The binder covers a patch of Vibrio RsbS, a negative regulator of sigma-B, where a helical stretch of the target meets the neighbouring loops. This surface mixes nonpolar side chains with polar amides and backbone groups.

The target sequence is: MKKSISISQLQNVLVATIQVDLSDEVLDDFRLHLLEKVGSHSISGVLIDLSEVKTLDRADFDKLFTIVKTVQVMGRRCLFVGIRPGIAMALVNIGYQTEQLPCVQSIDDGLHLVGGAGD

The binder starts as this 65-residue miniprotein: SPARRRVIIRMTKREAREIMAAVRAGNLPARYRGPRTYDIVAAAYLLLLQGDGPSDDELVDVEAA

Computed backbone of the complex, before any changes:
């Protein structure tokens, strides 16, 4: 069975849940489908849920970060959710500073921050 | 695994910023060096990721492992 990143919609917010091992194929597929959905004018924001991710190499995170920046250039807010301590240390070692990473601790917090598109 | 042992580090956002600045400069103060250095740096990073969370001088418990 082919694994992919699940993309759900809650209100006007897309929620991408990463529960599979990442690869170039998985991430390229995710990028394509996410950006297609973001192009809809009904989407106000995107949450990328990392709460189940235990390890992440530099190449995979660089791709995810590029996807976040692309969504931001399209005028939508995009936040990571639930970065675990092990991922935090990987990001320190890679050199991503906290100021570069828009993050929240939970989906609920993310929905409050990005779910205001209806106002 | 999801059932990993928990490590809680208490600090303020102000302290977390000092820790991360020291890490970037390569001169972490001796009070932070030791067997808990990894956990302390992870906690500082995670606390600062929270954005508009607690005030700068509020002590916060941060899960570091």
């Amino acid at each position: 069975m082919k694994k992919s990143i699940s993309i759900s919609q809650l209100q006007n917010v897309l929620v991408a849940t990463i529960q599979v091992d990442l690869s170039d194929e998985v991430l390229d597929d995710f990028r394509l489908h996410l950006l297609e959905k973001v192009g809809s004018h009904s989407i106000s924001g995107v949450l990328i849920d990392l709460s189940e991710v235990k390890t992440l190499d530099r190449a995979d995170f660089d791709k995810l970060f590029t996807i976040v920046k692309t969504v931001q250039v399209m005028g939508r807010r995009c936040l990571f959710v639930g970065i675990r301590p092990g991922i935090a240390m990987a990001l320190v070692n890679i050199g991503y500073q906290t100021e570069q990473l828009p993050c929240v601790q939970s989906i609920d917090d993310g929905l409050h921050l990005v779910g205001g598109a209806g106002d | 695994s999801p059932a990993r042992r928990r490590v809680i580090i208490r600090m303020t956002k102000r302290e977390a910023r000092e820790i991360m600045a020291a890490v970037r400069a390569g001169n972490l103060p001796a009070r932070y060096r030791g067997p808990r250095t990894y956990d302390i740096v992870a906690a500082a990073y995670l606390l600062l990721l929270q954005g508009d969370g607690p005030s700068d001088d509020e002590l916060v418990d941060v899960e570091a492992a």

All structures and outcomes here are computed rather than measured, with each effect judged by comparing predicted interfaces. Every trial mutates the parent sequence, meaning the best design up to that point, and is compared with it.

Trial 1 changes Val23 to Tyr in the binder's first helix. The starting design has no reliable placement on the target, so the valine has no contacts to describe. The modelled interface improves greatly, and the variant becomes the parent sequence. Tyr23 lies against target Met89 and Val92, suggesting that the larger ring reaches a nonpolar surface that valine covers poorly.

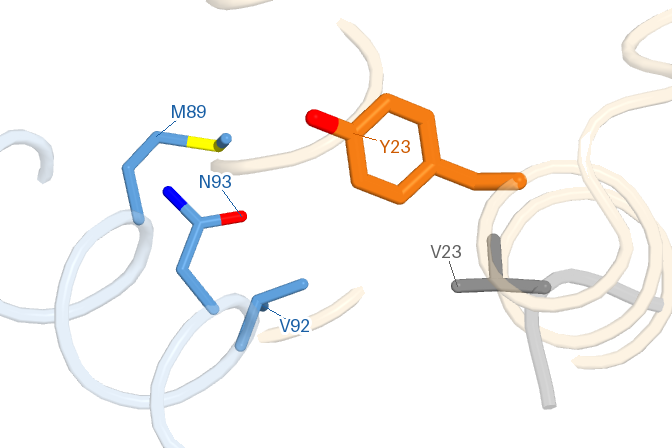
Binder Val23 to Tyr beside target Met89, Val92 and Asn93, with the old side chain gray, the new one orange and target residues blue. These views use one predicted model apiece and draw its polar contacts as dashes; the description keeps to bonds found in a majority of the models.

Trial 2 combines Val41 to Leu and Tyr45 to Val, in the binder's second helix, with Ala65 to Val at its tail. Val41 contacts target Met89 and Val92, and Ala65 grazes Pro85. Tyr45 covers target Ala88, Leu91, Val92, Thr98 and Leu101 and hydrogen bonds to the Tyr96 backbone. The variant is predicted to bind far worse and is dropped. It can no longer be placed with confidence. Losing the broad ring at 45 is a plausible cause, though no single mutation is isolated.

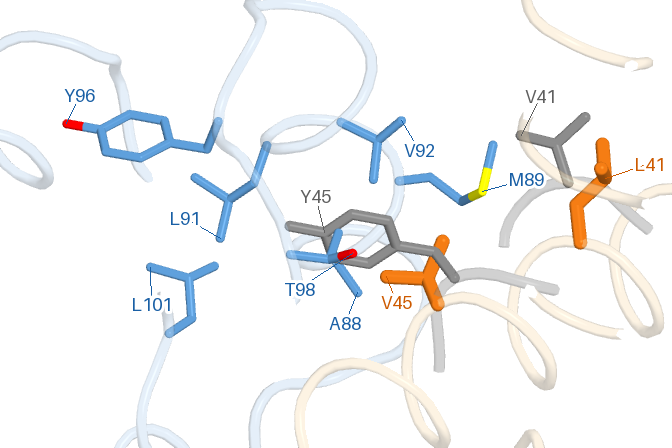
Binder Tyr45 to Val and Val41 to Leu, with target Ala88, Met89, Leu91, Val92 and Thr98.

Trial 3 makes Arg24 to Lys in the first helix, Leu48 to Ile in the second, and Ala65 to Gly. Arg24 brushes target Val92 and Tyr96, Leu48 rests on Thr98, and Ala65 just reaches Pro85. Together the mutations are predicted to impair binding severely, so the parent sequence stays. No dependable binding arrangement remains. Even conservative swaps alter reach, branching and flexibility, but which matters here is unresolved.

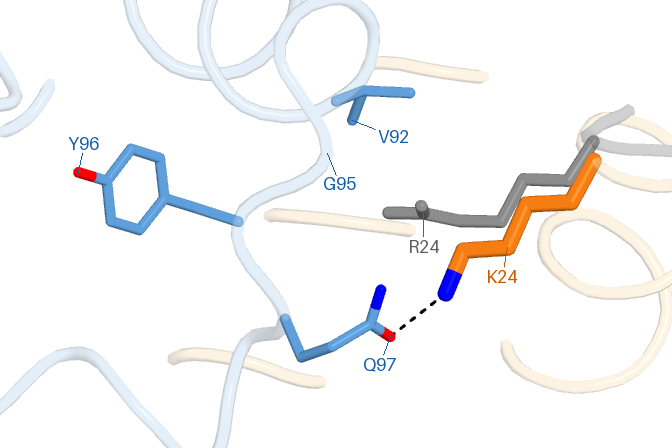
Binder Arg24 to Lys near target Val92, Gly95, Tyr96 and Gln97.

Trial 4 changes Ala64 to Tyr in the binder's tail, where alanine lightly touches target Pro85. By the model, this variant is less likely to bind, and it is set aside. The tyrosine makes fuller contact with Pro85, so the contacts do not explain the loss.

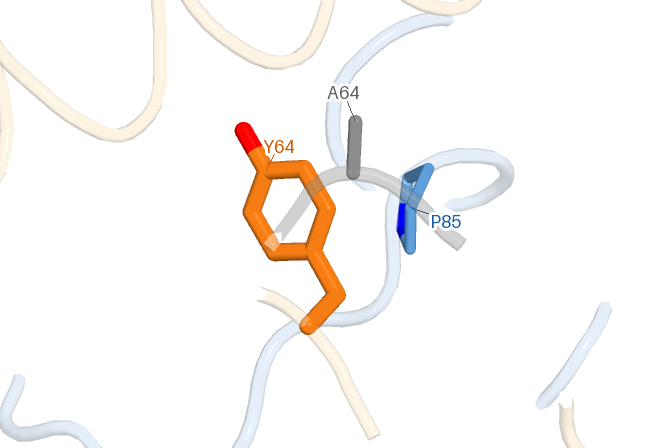
Binder Ala64 to Tyr beside target Pro85, with the old binder laid onto the new pose.

Trial 5 makes Leu48 to Pro, replacing a side chain that leans on target Thr98. The modelled interface deteriorates sharply, and leucine is retained. The variant has no trustworthy position on the target. Proline lacks the backbone NH that a helix uses for hydrogen bonding, so it probably distorts the second helix as well as removing a contact.

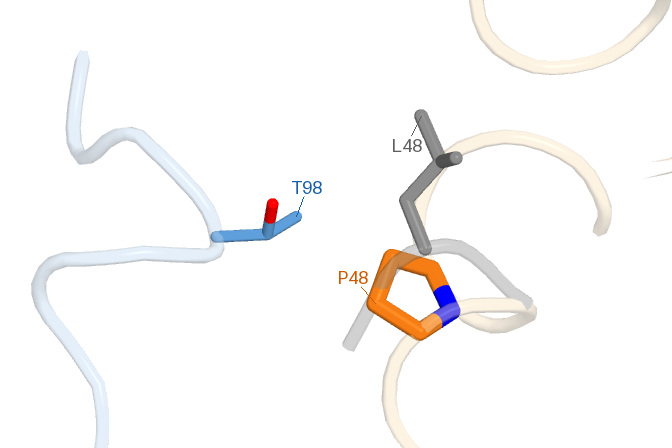
Binder Leu48 to Pro beside target Thr98, with the variant laid onto the parent's pose.

Trial 6 changes Gln50 to Tyr in the second helix, where glutamine makes only glancing contact with target Gln105. The mutation is predicted to stabilize the complex and is carried forward. Tyr50 lies along target Cys103, Val104 and Gln105 and hydrogen bonds to the Ile83 backbone. Its ring appears to extend the interface onto these loops.

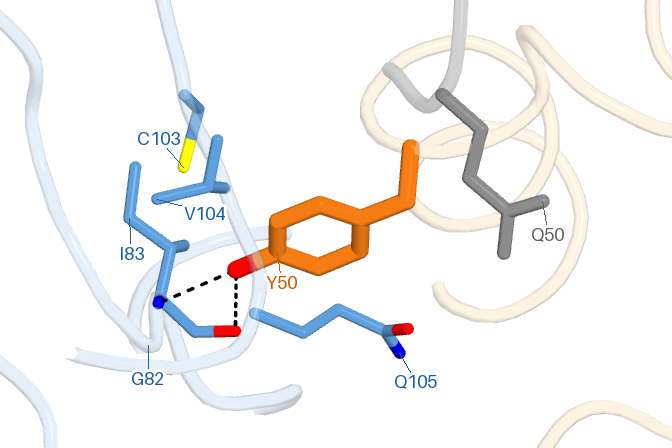
Binder Gln50 to Tyr with target Ile83, Cys103, Val104 and Gln105.

Trial 7 removes a hydroxyl with Tyr45 to Phe. In this parent sequence, Tyr45 contacts target Ala88, Leu91, Val92, Tyr96 and Thr98 and bonds to the Tyr96 backbone. Predicted binding is about the same, so the mutation is not adopted here. Phe45 keeps most of the packing and trades Tyr96 for Leu101, while binder Arg24 takes up a hydrogen bond to the Tyr96 backbone. The ring seems to matter more than its hydroxyl.

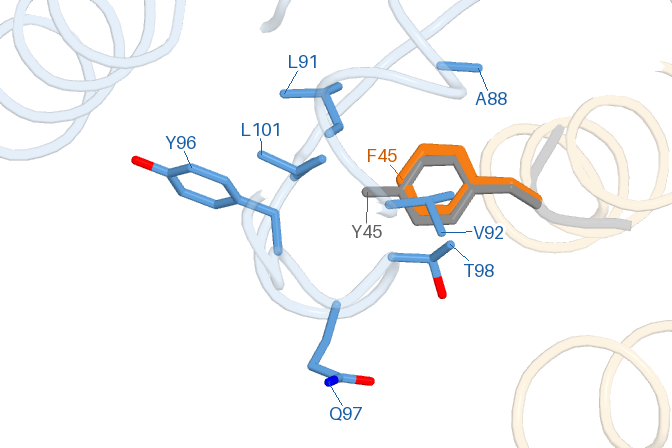
Binder Tyr45 to Phe among target Ala88, Leu91, Val92, Tyr96, Thr98 and Leu101.

Trial 8 makes Tyr50 to Leu, replacing the residue that spans target Cys103 to Gln105 and bonds to the Ile83 backbone. The variant is predicted to bind worse, and tyrosine stays. Leu50 reaches only Gln105, although binder Tyr45 gains contact with target Leu101. Leucine is probably too short, or poorly shaped, to cover the loop as a flat ring does.

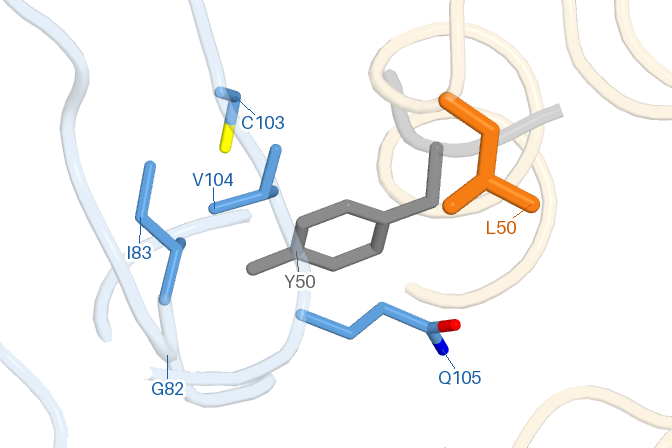
Binder Tyr50 to Leu with target Ile83, Cys103, Val104 and Gln105.

Trial 9 changes Val41 to Ile, where valine sits against target Met89 and Val92. The modelled interface is essentially unchanged, and the parent sequence stands. Isoleucine touches the same pair, and binder Arg24 picks up contact with target Gln97. There appears to be room for an extra carbon, but little benefit from it.

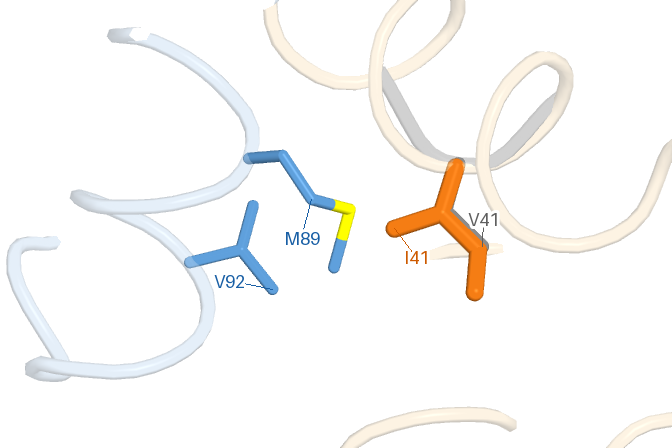
Binder Val41 to Ile against target Met89 and Val92.

Trial 10 combines Tyr38 to Asn and Tyr45 to Phe, in the second helix, with Glu63 to Asp in a strand. Tyr38 touches target Met89, Tyr45 covers the patch around Leu91 and bonds to the Tyr96 backbone, and Glu63 skims Pro85. The set is predicted to improve binding, and all three enter the parent sequence. Asn38 and Asp63 keep their predecessors' contacts, and Phe45 again trades Tyr96 for Leu101. Binder Arg24 bonds to the Tyr96 backbone, and binder Ala42 meets Pro85. Since Tyr45 to Phe alone is neutral, the gain probably involves one or both of the other mutations.

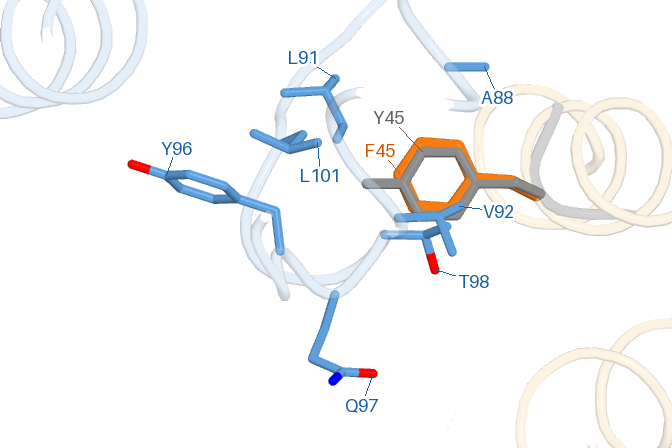
Binder Tyr45 to Phe with target Ala88, Leu91, Val92, Tyr96, Thr98 and Leu101.

Trial 11 makes Arg24 to Ser, Tyr50 to Leu and Ala64 to Met. Arg24 hydrogen bonds to target Gln97 and the Tyr96 backbone, Tyr50 bridges Ile83 and the Cys103 to Gln105 loop, and Ala64 grazes Pro85. The modelled interface deteriorates, and none of these is kept. Ser24 has no lasting contact, Leu50 retains only Gln105, and Met64 rests on Pro85. Tyr50 to Leu is unfavorable alone in trial 8, so the loss need not come from removing the arginine.

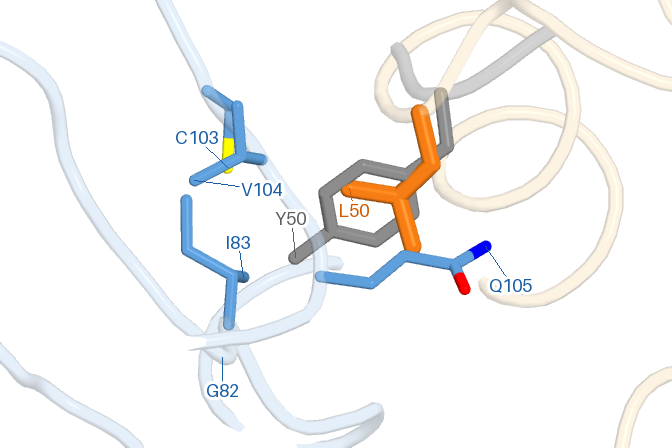
Binder Tyr50 to Leu beside target Ile83, Cys103, Val104 and Gln105.

Trial 12 changes Arg24 to Trp, again replacing the partner of target Gln97 and the Tyr96 backbone. By the model, the variant is about as likely to bind, and arginine remains. Trp24 lies against target Val92 and Gln97 and hydrogen bonds to the Val92 backbone. These new interactions may offset the ones it gives up.

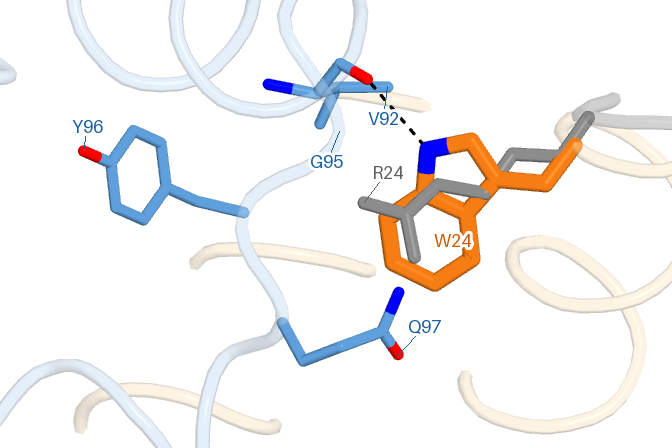
Binder Arg24 to Trp near target Val92, Gly95, Tyr96 and Gln97.

Trial 13 makes Met20 to Ile in the first helix, where methionine contacts target Val92. This variant is predicted to bind better and becomes the parent sequence. Ile20 itself makes no consistent contact with the target. However, binder Arg24 now settles against Val92 and Gly95 and bonds to the Val92 backbone. The benefit may be indirect, with the shorter side chain leaving room for the arginine one helical turn away.

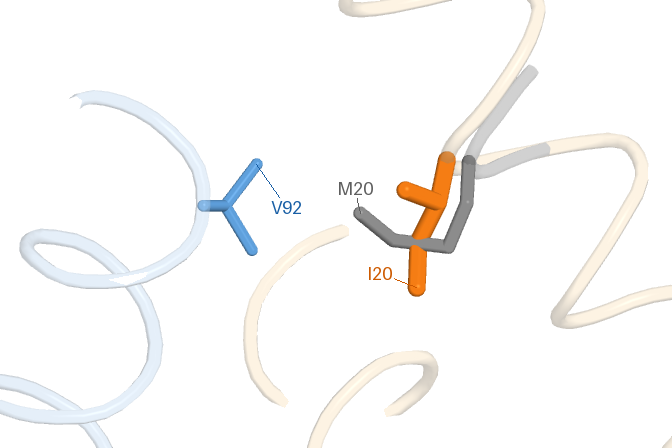
Binder Met20 to Ile beside target Val92.

Trial 14 changes Leu49 to His in the second helix, where leucine nestles among target Ile83, Thr98, Leu101 and Cys103. The mutation is predicted to destabilize the complex greatly and is discarded. His49 gains a hydrogen bond to the Thr98 backbone but loses Ile83. Elsewhere, binder Arg24 loses its bond to Gln97, and binder Leu46 its contact with Pro85. A polar ring probably suits this largely nonpolar site too poorly for the new bond to compensate.

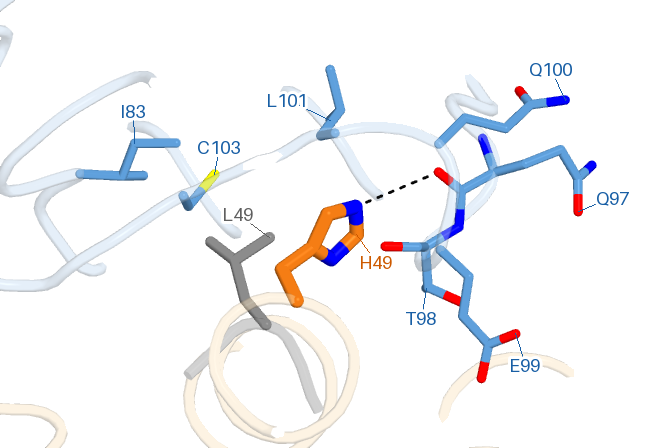
Binder Leu49 to His among target Ile83, Thr98, Leu101 and Cys103.

Trial 15 makes Leu48 to Asn at the position resting on target Thr98. The variant is far less likely to bind, by the model, so leucine stays. The binder's placement becomes uncertain. Asparagine is polar and a poorer helix former than leucine, so both packing and helix stability may suffer.

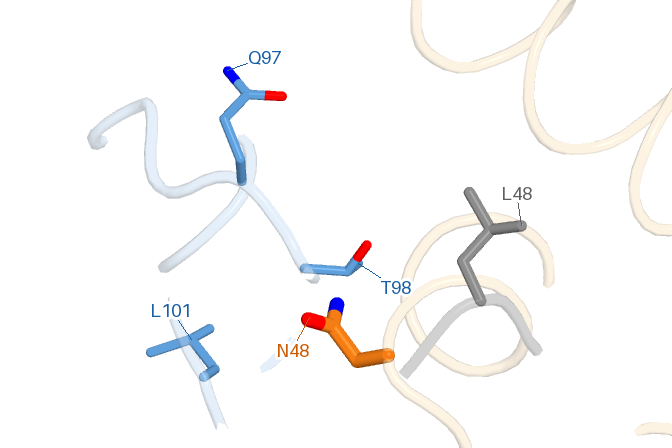
Binder Leu48 to Asn near target Gln97, Thr98 and Leu101, with the variant laid onto the parent's pose.

Trial 16 changes Tyr50 to Phe, where tyrosine bonds to the target's Ile83 backbone and covers Cys103 to Gln105. Predicted binding hardly moves, and the parent sequence is retained. Phe50 loses the hydrogen bond but preserves the packing along the loop. Taken with the results for glutamine and leucine, this suggests that the aromatic ring supplies most of the benefit.

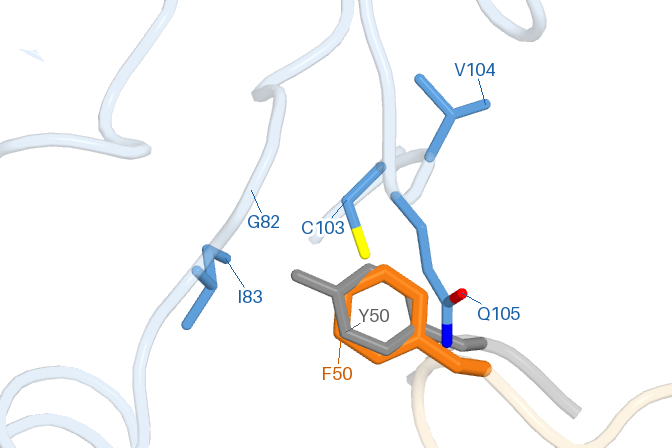
Binder Tyr50 to Phe with target Ile83, Cys103, Val104 and Gln105.

Trial 17 makes Leu49 to Pro, replacing the side chain that meets target Ile83, Thr98, Leu101 and Cys103. The mutation is predicted to impair binding drastically and is not kept. No reliable bound structure emerges. Proline likely both leaves the site unfilled and disturbs the helix.

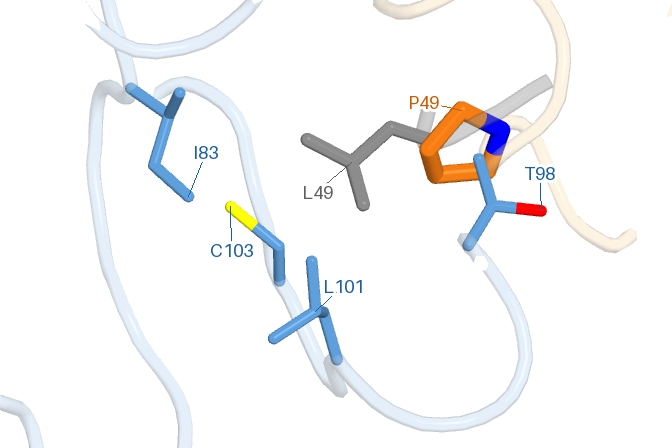
Binder Leu49 to Pro near target Ile83, Thr98, Leu101 and Cys103, with the variant laid onto the parent's pose.

Trial 18 changes Ala30 to Pro in a binder loop, where alanine has no persistent contact with the target. The modelled interface stays much as it was, and alanine is kept. Pro30 does not engage the target either. A loop outside the interface presumably accommodates proline more easily than a contacting helix does.

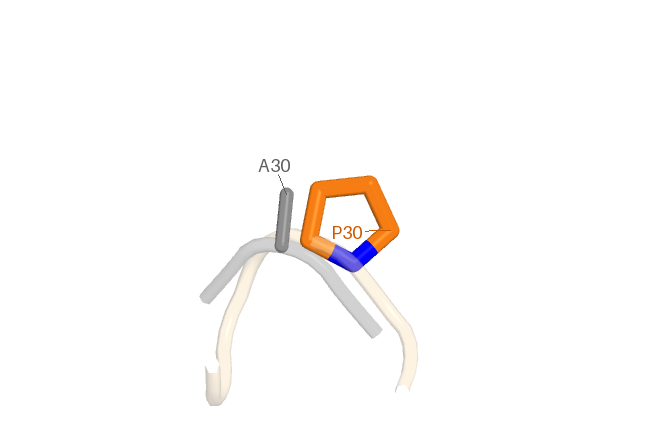
Binder Ala30 to Pro, with no target residue close enough to be drawn.

The best design overall comes from trial 13. It carries Met20 to Ile, Val23 to Tyr, Tyr38 to Asn, Tyr45 to Phe, Gln50 to Tyr and Glu63 to Asp. Its interface is modelled with confidence, and it is predicted to bind far better than the starting design.

Its sequence is: SPARRRVIIRMTKREAREIIAAYRAGNLPARYRGPRTNDIVAAAFLLLLYGDGPSDDELVDVDAA

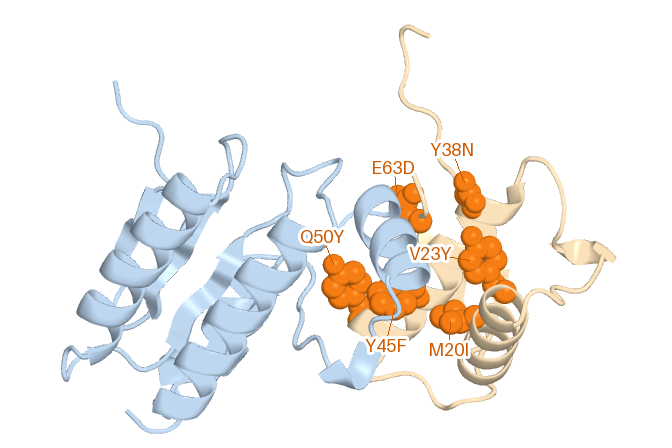
The whole final complex, with the target pale blue, the binder pale orange and side chains that differ from the start as orange spheres.

Against this target, the predictions favor a mostly nonpolar helical face with aromatic rings at binder positions 23, 45 and 50. Tyr23 covers target Met89 and Val92 and, in the final design, hydrogen bonds to Asn93. Either Phe or Tyr serves at 45, over target Ala88, Leu91, Val92 and Thr98, and at 50, along Cys103 to Gln105. Leucine is favored at 48, against target Thr98, and at 49, among Ile83, Leu101 and Cys103. Val or Ile suits 41, while binder Asn38, Ala42 and Leu46 complete the face around target Met89 and Pro85.

In the first helix, the predictions favor a large side chain at 24 that can hydrogen bond to the target backbone, with Arg and Trp performing alike. With Arg there, they prefer Ile to Met at 20. They argue against proline or the polar replacements tried at 48 and 49, against Leu or Gln at 50, and against Tyr at 64. Shrinking the ring at 45 also looks risky, although that evidence comes only from a combination of mutations.